The binder covers a surface made of helices and loops on its target, a TrfB transcriptional repressor protein domain-containing protein from Photorhabdus. The patch takes in the start of the target chain and mixes positively charged side chains with polar and nonpolar ones.

Target sequence: MVTIKRVSQAEWDSVYQALKGCTVTTLEIAYAVLVEGRKAVHVSNERNVTRQNIYAAVKRVTNILEEQNVDGLEAVNVLLPPDLAEKVREMAKPYMKEKKE

The starting design is an 89-residue minibinder: DPHPLTEEELEDLIDELYLLGYDFFSALVKAGAMSASEASRNMNDFSRIFEAGDREALIRFLRDIIARYGAKSRRATAIGREMISLLQQ

A model of the two together, with the target as the first chain:
Amino acid sequence: MVTIKRVSQAEWDSVYQALKGCTVTTLEIAYAVLVEGRKAVHVSNERNVTRQNIYAAVKRVTNILEEQNVDGLEAVNVLLPPDLAEKVREMAKPYMKEKKE
Amino acid sequence: DPHPLTEEELEDLIDELYLLGYDFFSALVKAGAMSASEASRNMNDFSRIFEAGDREALIRFLRDIIARYGAKSRRATAIGREMISLLQQ
Repeated sequence: MVTIKRVSQAEWDSVYQALKGCTVTTLEIAYAVLVEGRKAVHVSNERNVTRQNIYAAVKRVTNILEEQNVDGLEAVNVLLPPDLAEKVREMAKPYMKEKKE
Repeated sequence: DPHPLTEEELEDLIDELYLLGYDFFSALVKAGAMSASEASRNMNDFSRIFEAGDREALIRFLRDIIARYGAKSRRATAIGREMISLLQQ
């Protein structure tokens, strides 16, 4: 059973860097459905876009979110003193991706 | 039907069928069965048939895709069969 997964504002903000590859329109539509919880039919009527465009936007963002969380990992963005930053990097090593694009 | 769907339940079913449709073609692309361009064109056809309300044509469309490409992706075949089951209930 597949349903639209809701996304908190905090989660949206935490993955925004991964979402920069999306068009502004894609992000606006996905935000309305995923974060604000609006029904696809209502967003379609209000923005005068097709259901296909709604679901395409939602799936593109949802797929990016799932790629960020596939291992149950959470991204952390903080400023730390150098010695603490080194310790955090060492703790993160087992979870770092082997290849970057 | 003895248990007609509410408008909310119908919209949830429509949501589910569309989300499965995107997962179906994504699985076929990831398996190398279909290019991204082919998947996009097929998804456009899926949407057109779905919005026309031709349930039998949509089932035939899905069965044809499964027959042509399903051997390359067990995941896509499973998704396609789930969609057909939802359309037949």

All structures and binding changes described here come from computer prediction, not from laboratory measurement.

At the outset, the binder's first helix makes most of the contacts, and its second helix reaches target Gln52. Each mutant is built on the template, the best design so far, and is compared with it.

The first mutant, E11Q, ranks worse than the starting design. Binder Glu11 lies against target Val41 and forms a salt bridge with target Arg51, whereas the mutant cannot be placed confidently. Glutamine keeps the shape of glutamate without its charge, so the lost attraction is a likely cause.

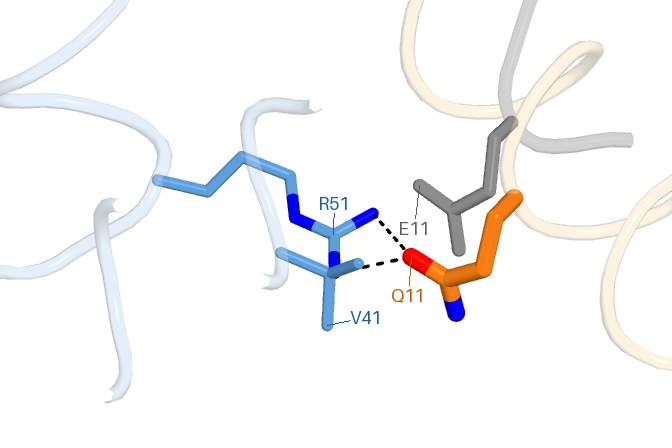
E11Q beside target Val41 and Arg51, with the old side chain in gray, the new one in orange and target residues in blue. The close-ups each come from a single predicted structure, whose polar contacts are dashed; a bond that most other predictions lack is treated as absent in the text.

L19E+N44S is predicted to bind far more weakly. Binder Leu19 nestles against target Thr3, Ile4 and Lys59, and binder Asn44 hydrogen-bonds to target Gln52. No reliable complex emerges for the mutant. Burying a charge and shortening a hydrogen-bonding side chain could each be costly, but their effects cannot be separated.

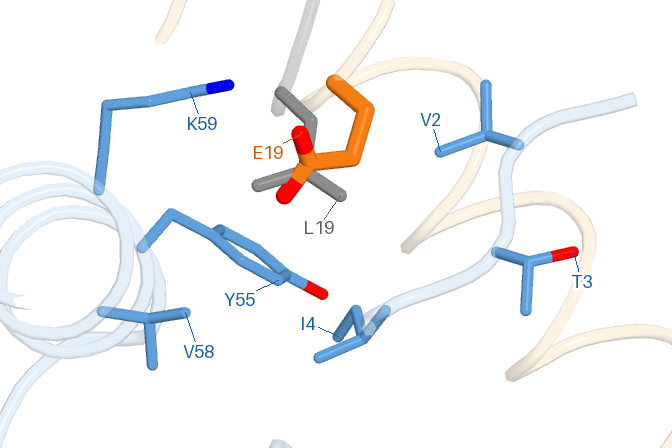
L19E among target Val2, Thr3, Ile4, Tyr55, Val58 and Lys59.

The pair E8R+E51D ranks far worse, and its position on the target is uncertain. Binder Glu8 has no lasting target contact, and binder Glu51 only grazes target Arg51, so the contacts explain little. Adding positive charge near a positive surface may play a part.

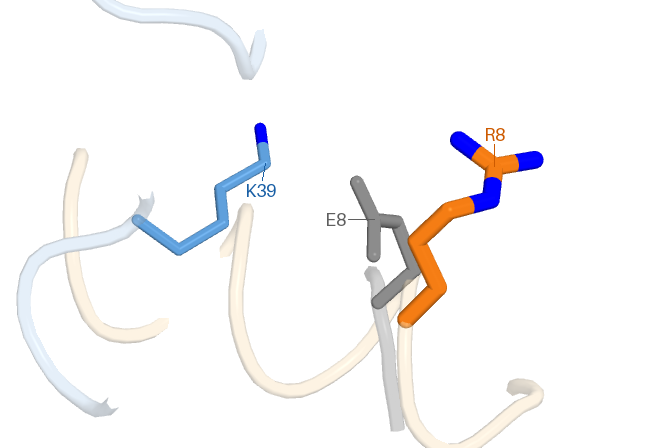
E8R shown with target Lys39.

D23H is predicted to be very harmful. Asp23, on the binder's first helix, forms a salt bridge with target Lys59, and the mutant has no convincing placement. Histidine is bulkier and mostly neutral, which probably makes it a poor partner for lysine.

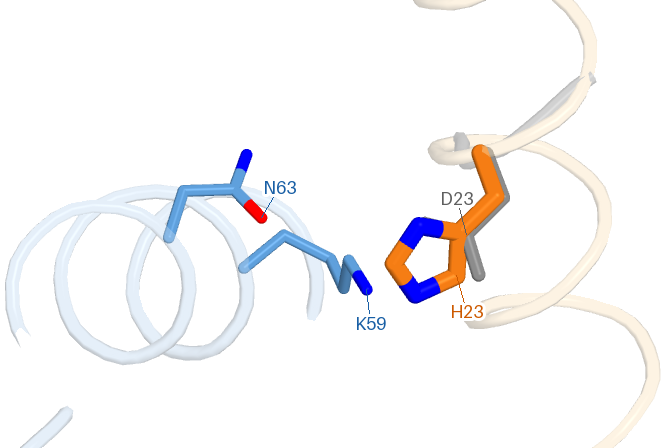
D23H laid onto the template's pose, with target Lys59 and Asn63.

Y22F ranks far better and becomes the template. Binder Tyr22 rests on target Tyr55, Ala56 and Lys59 and hydrogen-bonds to the backbone of target Gln52. Phenylalanine gives up that bond but keeps the packing. Elsewhere, binder Tyr18 gains packing and Ser47 a hydrogen bond with target Gln52, and binder Glu51 pairs with target Arg51, while binder Glu11 eases off target Val41. A hydroxyl must shed water to enter an interface, and this one may cost more than its bond repays.

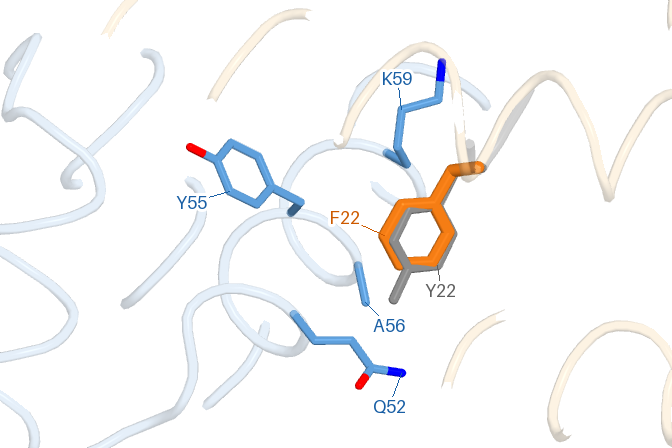
Y22F with target Gln52, Tyr55, Ala56 and Lys59.

At the same position, F22H is expected to give a much weaker binder. Of the target residues under the phenylalanine ring, histidine keeps Lys59 and loses Tyr55 and Ala56. Binder Tyr18 also comes off target Gln52. The smaller, more polar ring seems ill suited to this nonpolar spot.

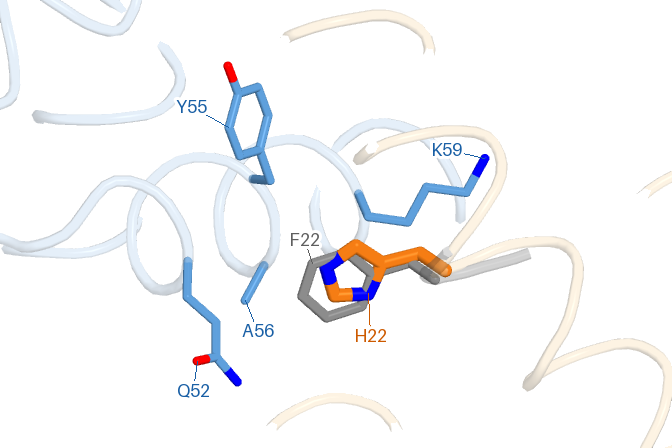
F22H with target Gln52, Tyr55, Ala56 and Lys59.

S47A is predicted to be harmless, ranking about level with the template, and is not carried forward. On the binder's second helix, alanine still touches target Gln52 but cannot make serine's hydrogen bond to it. That bond apparently adds little.

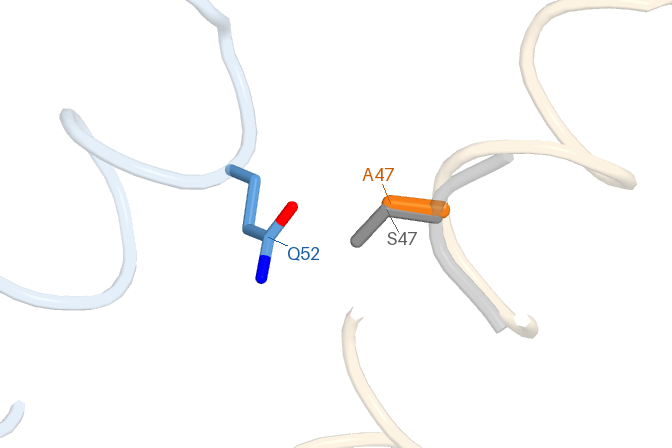
S47A beside target Gln52.

The M43N mutant ranks far worse. Methionine and asparagine alike only brush target Gln52, so direct contact does not explain the drop. Binder Glu51 loses its salt bridge to target Arg51, although binder Glu11 and Leu19 gain some packing. Methionine may help to position the second helix.

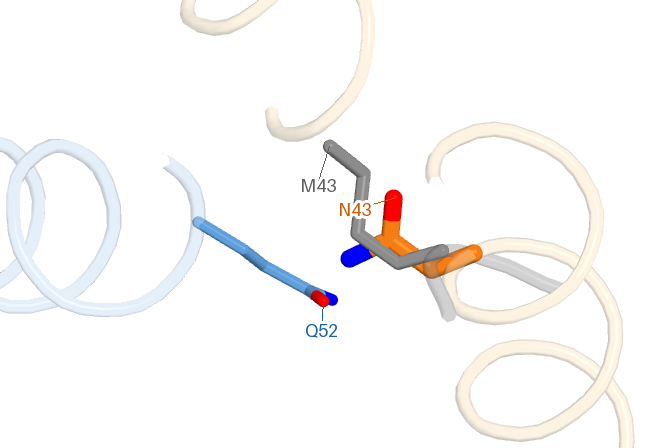
M43N shown with target Gln52.

With D23K, the design is predicted to bind far more weakly. The salt bridge to target Lys59 disappears, and the new lysine merely skims target Thr62. The binder shifts, with its Ile14 leaving target Arg51 and its Asp15 moving from target Ile4 and Tyr55 to Ala40. Together with D23H, this suggests that a negative charge here anchors the helix.

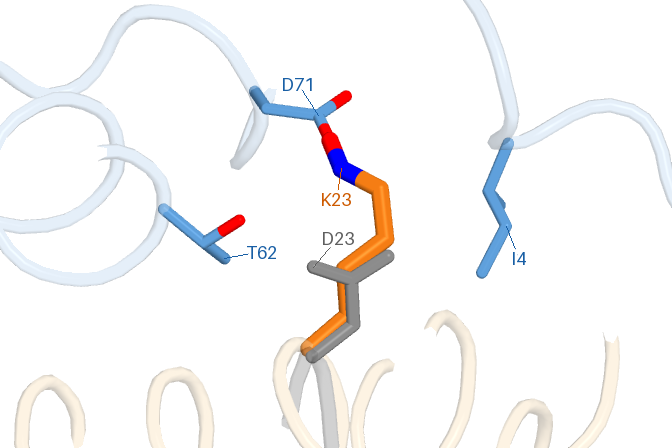
D23K with the old binder laid onto the new pose, showing target Ile4, Thr62 and Asp71.

E16F+L20I ranks far worse. In the template, binder Glu16 lies against target Met1 and Val2 and hydrogen-bonds to the backbone of Val2, a residue that binder Leu20 also touches. The mutant yields no trustworthy arrangement. A bulky ring might crowd the target's N-terminus, or the branching of isoleucine might fit poorly.

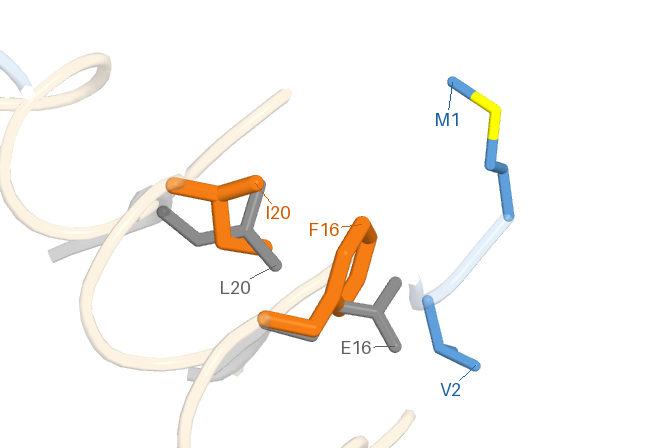
E16F+L20I beside target Met1 and Val2.

L19Q+E82F is expected to be a far weaker binder, with no dependable fit to the target. Binder Leu19 contacts target Val2, Thr3, Ile4 and Lys59, while Glu82, on the binder's fourth helix, hardly reaches target Met1. As with L19E, a polar group replaces a well-packed leucine, making it the likelier cause, though neither substitution at this position is tested alone.

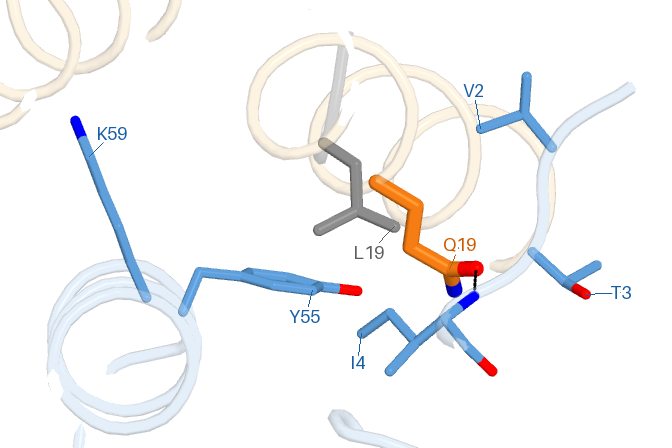
L19Q among target Val2, Thr3, Ile4, Tyr55 and Lys59.

The substitution E11Y is predicted to be very harmful. In this template, binder Glu11 makes only glancing contact with target Lys39 and Val41, yet tyrosine leaves the docking unresolved. Both replacements tried here remove a negative charge, which may matter near this positive patch even without a steady salt bridge.

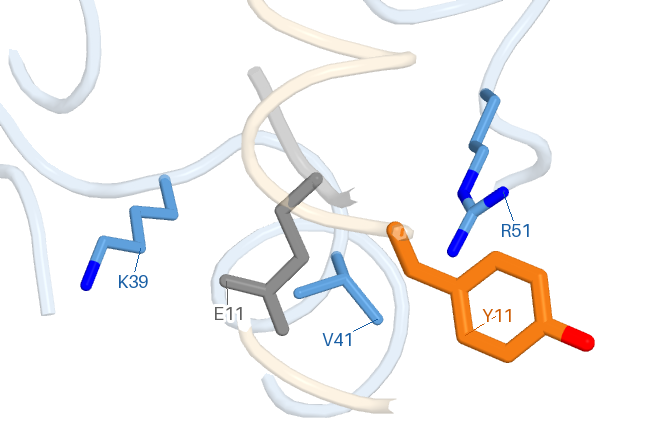
E11Y with target Lys39, Val41 and Arg51.

S47R ranks far worse. Binder Ser47 sits against target Gln52 and hydrogen-bonds to it, while the arginine mutant finds no clear seat. Since alanine is tolerated, the trouble is probably arginine's bulk or positive charge.

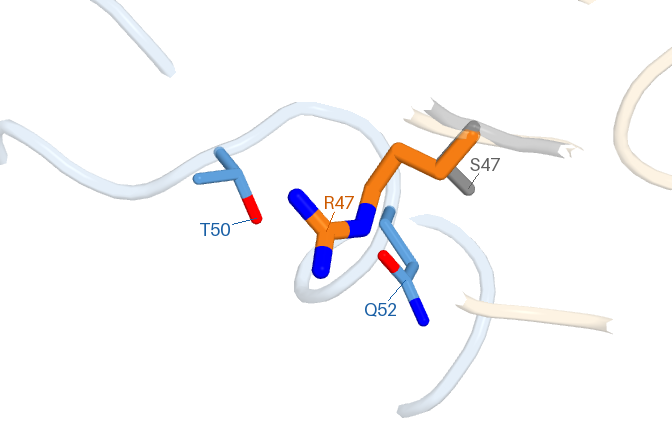
S47R laid onto the template's pose, with target Thr50 and Gln52.

D1N+D12K is predicted to bind more tightly, and both substitutions join Y22F in the template. Binder position 1, in a loop, has no persistent target contact before or after. Binder Asp12 grazes target Lys39, and Lys12 holds no contact, but neighboring Glu11 now packs against Lys39 and forms a salt bridge with it. The benefit may be indirect, and neither substitution can be credited alone.

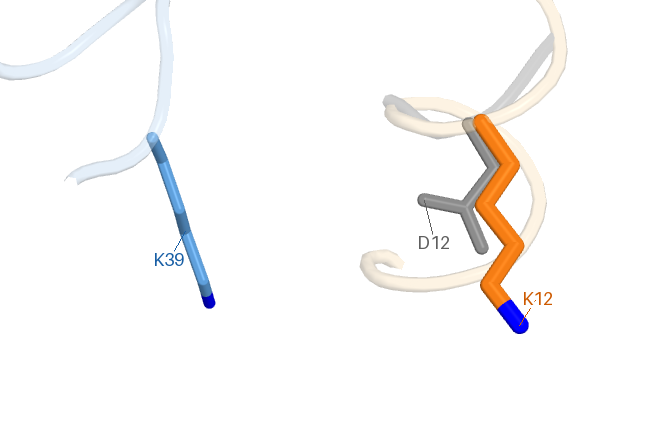
D12K shown with target Lys39.

The I14W+D15F mutant ranks far worse and cannot be positioned with confidence. Binder Ile14 leans on target Arg51 and Tyr55, while binder Asp15 touches target Ile4 and Tyr55 and hydrogen-bonds to the latter. Two large rings probably overfill this closely fitted stretch, and phenylalanine cannot supply the hydrogen bond.

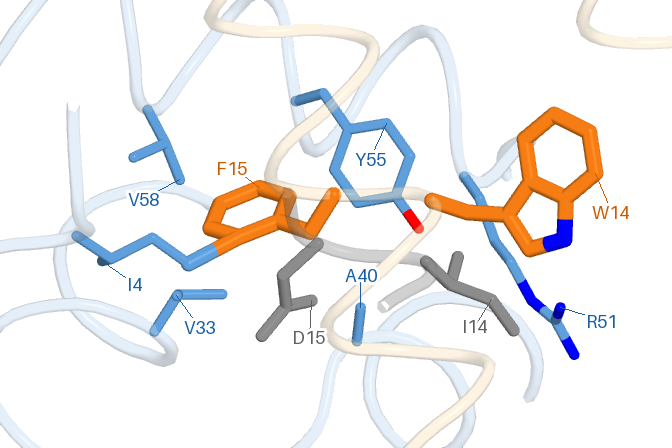
I14W+D15F among target Ile4, Val33, Ala40, Arg51, Tyr55 and Val58.

F22A is expected to make a much weaker binder. Binder Phe22 spans target Tyr55, Ala56 and Lys59, and without the ring no credible complex is predicted. A methyl group is presumably too small to cover that surface, so nonpolar character alone is not enough.

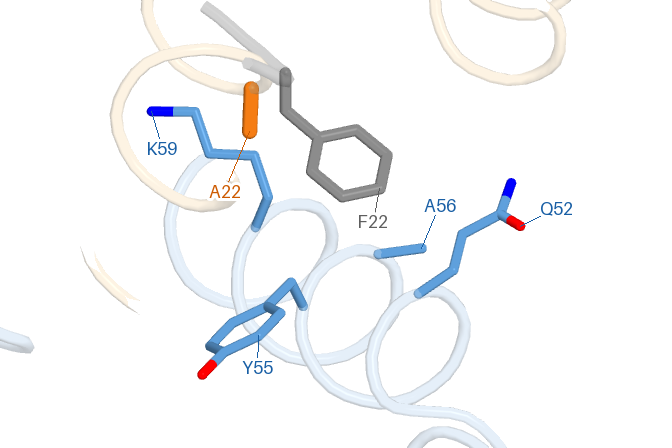
F22A with target Gln52, Tyr55, Ala56 and Lys59.

E16A ranks better and is kept. In the current template, binder Glu16 touches target Met1 and Val2 without its earlier backbone hydrogen bond. Alanine retains the contact with Met1, and Leu86 on the binder's fourth helix now meets that residue too. A small, uncharged side chain may let the methionine settle more closely against the binder.

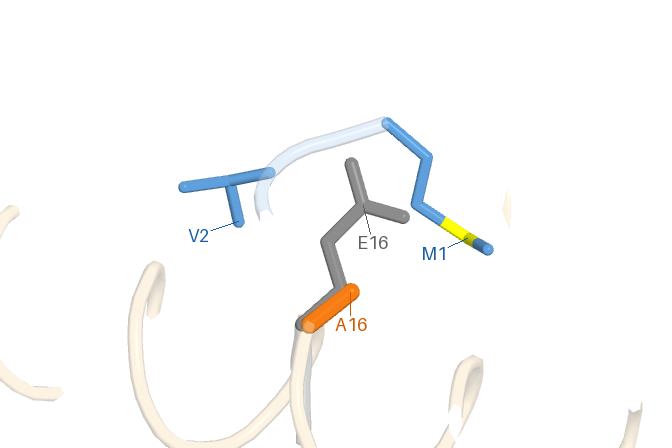
E16A beside target Met1 and Val2.

The best design overall carries D1N+D12K+E16A+Y22F. It ranks far better than the start, and its interface is predicted with confidence.

Its sequence is: NPHPLTEEELEKLIDALYLLGFDFFSALVKAGAMSASEASRNMNDFSRIFEAGDREALIRFLRDIIARYGAKSRRATAIGREMISLLQQ

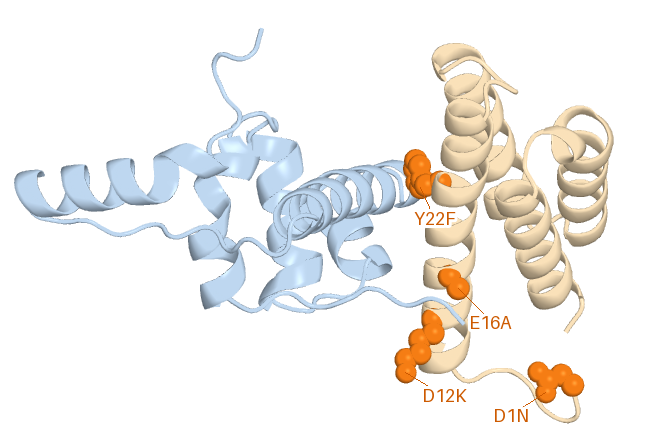
The final complex, with the target in pale blue, the binder in pale orange and the side chains that differ from the start as orange spheres.

Against this target, the predictions favor a first helix that combines nonpolar packing with well-placed acids. At binder position 22, phenylalanine suits target Tyr55, Ala56 and Lys59 far better than tyrosine, histidine or alanine does. Binder Leu19 and Leu20 cover the target's N-terminal stretch, while binder Ile14, Asp15 and Tyr18 gather around target Tyr55. Acids are preferred at binder position 23, opposite target Lys59, and at position 11, near target Lys39 and Arg51.

Around this core, the predictions favor alanine at binder position 16, which shares target Met1 with binder Leu86, and a small serine or alanine at position 47. The second helix also offers Asn44 to target Gln52 and Glu51 to target Arg51, and its Met43 is best retained despite scant contact. The changes to avoid are removing the charge at binder position 11 or 23, shrinking the ring at 22 or making it polar, and placing arginine at 47. On the less certain evidence of paired substitutions, the predictions also disfavor polar residues at 19 and large aromatic ones at 14 to 16.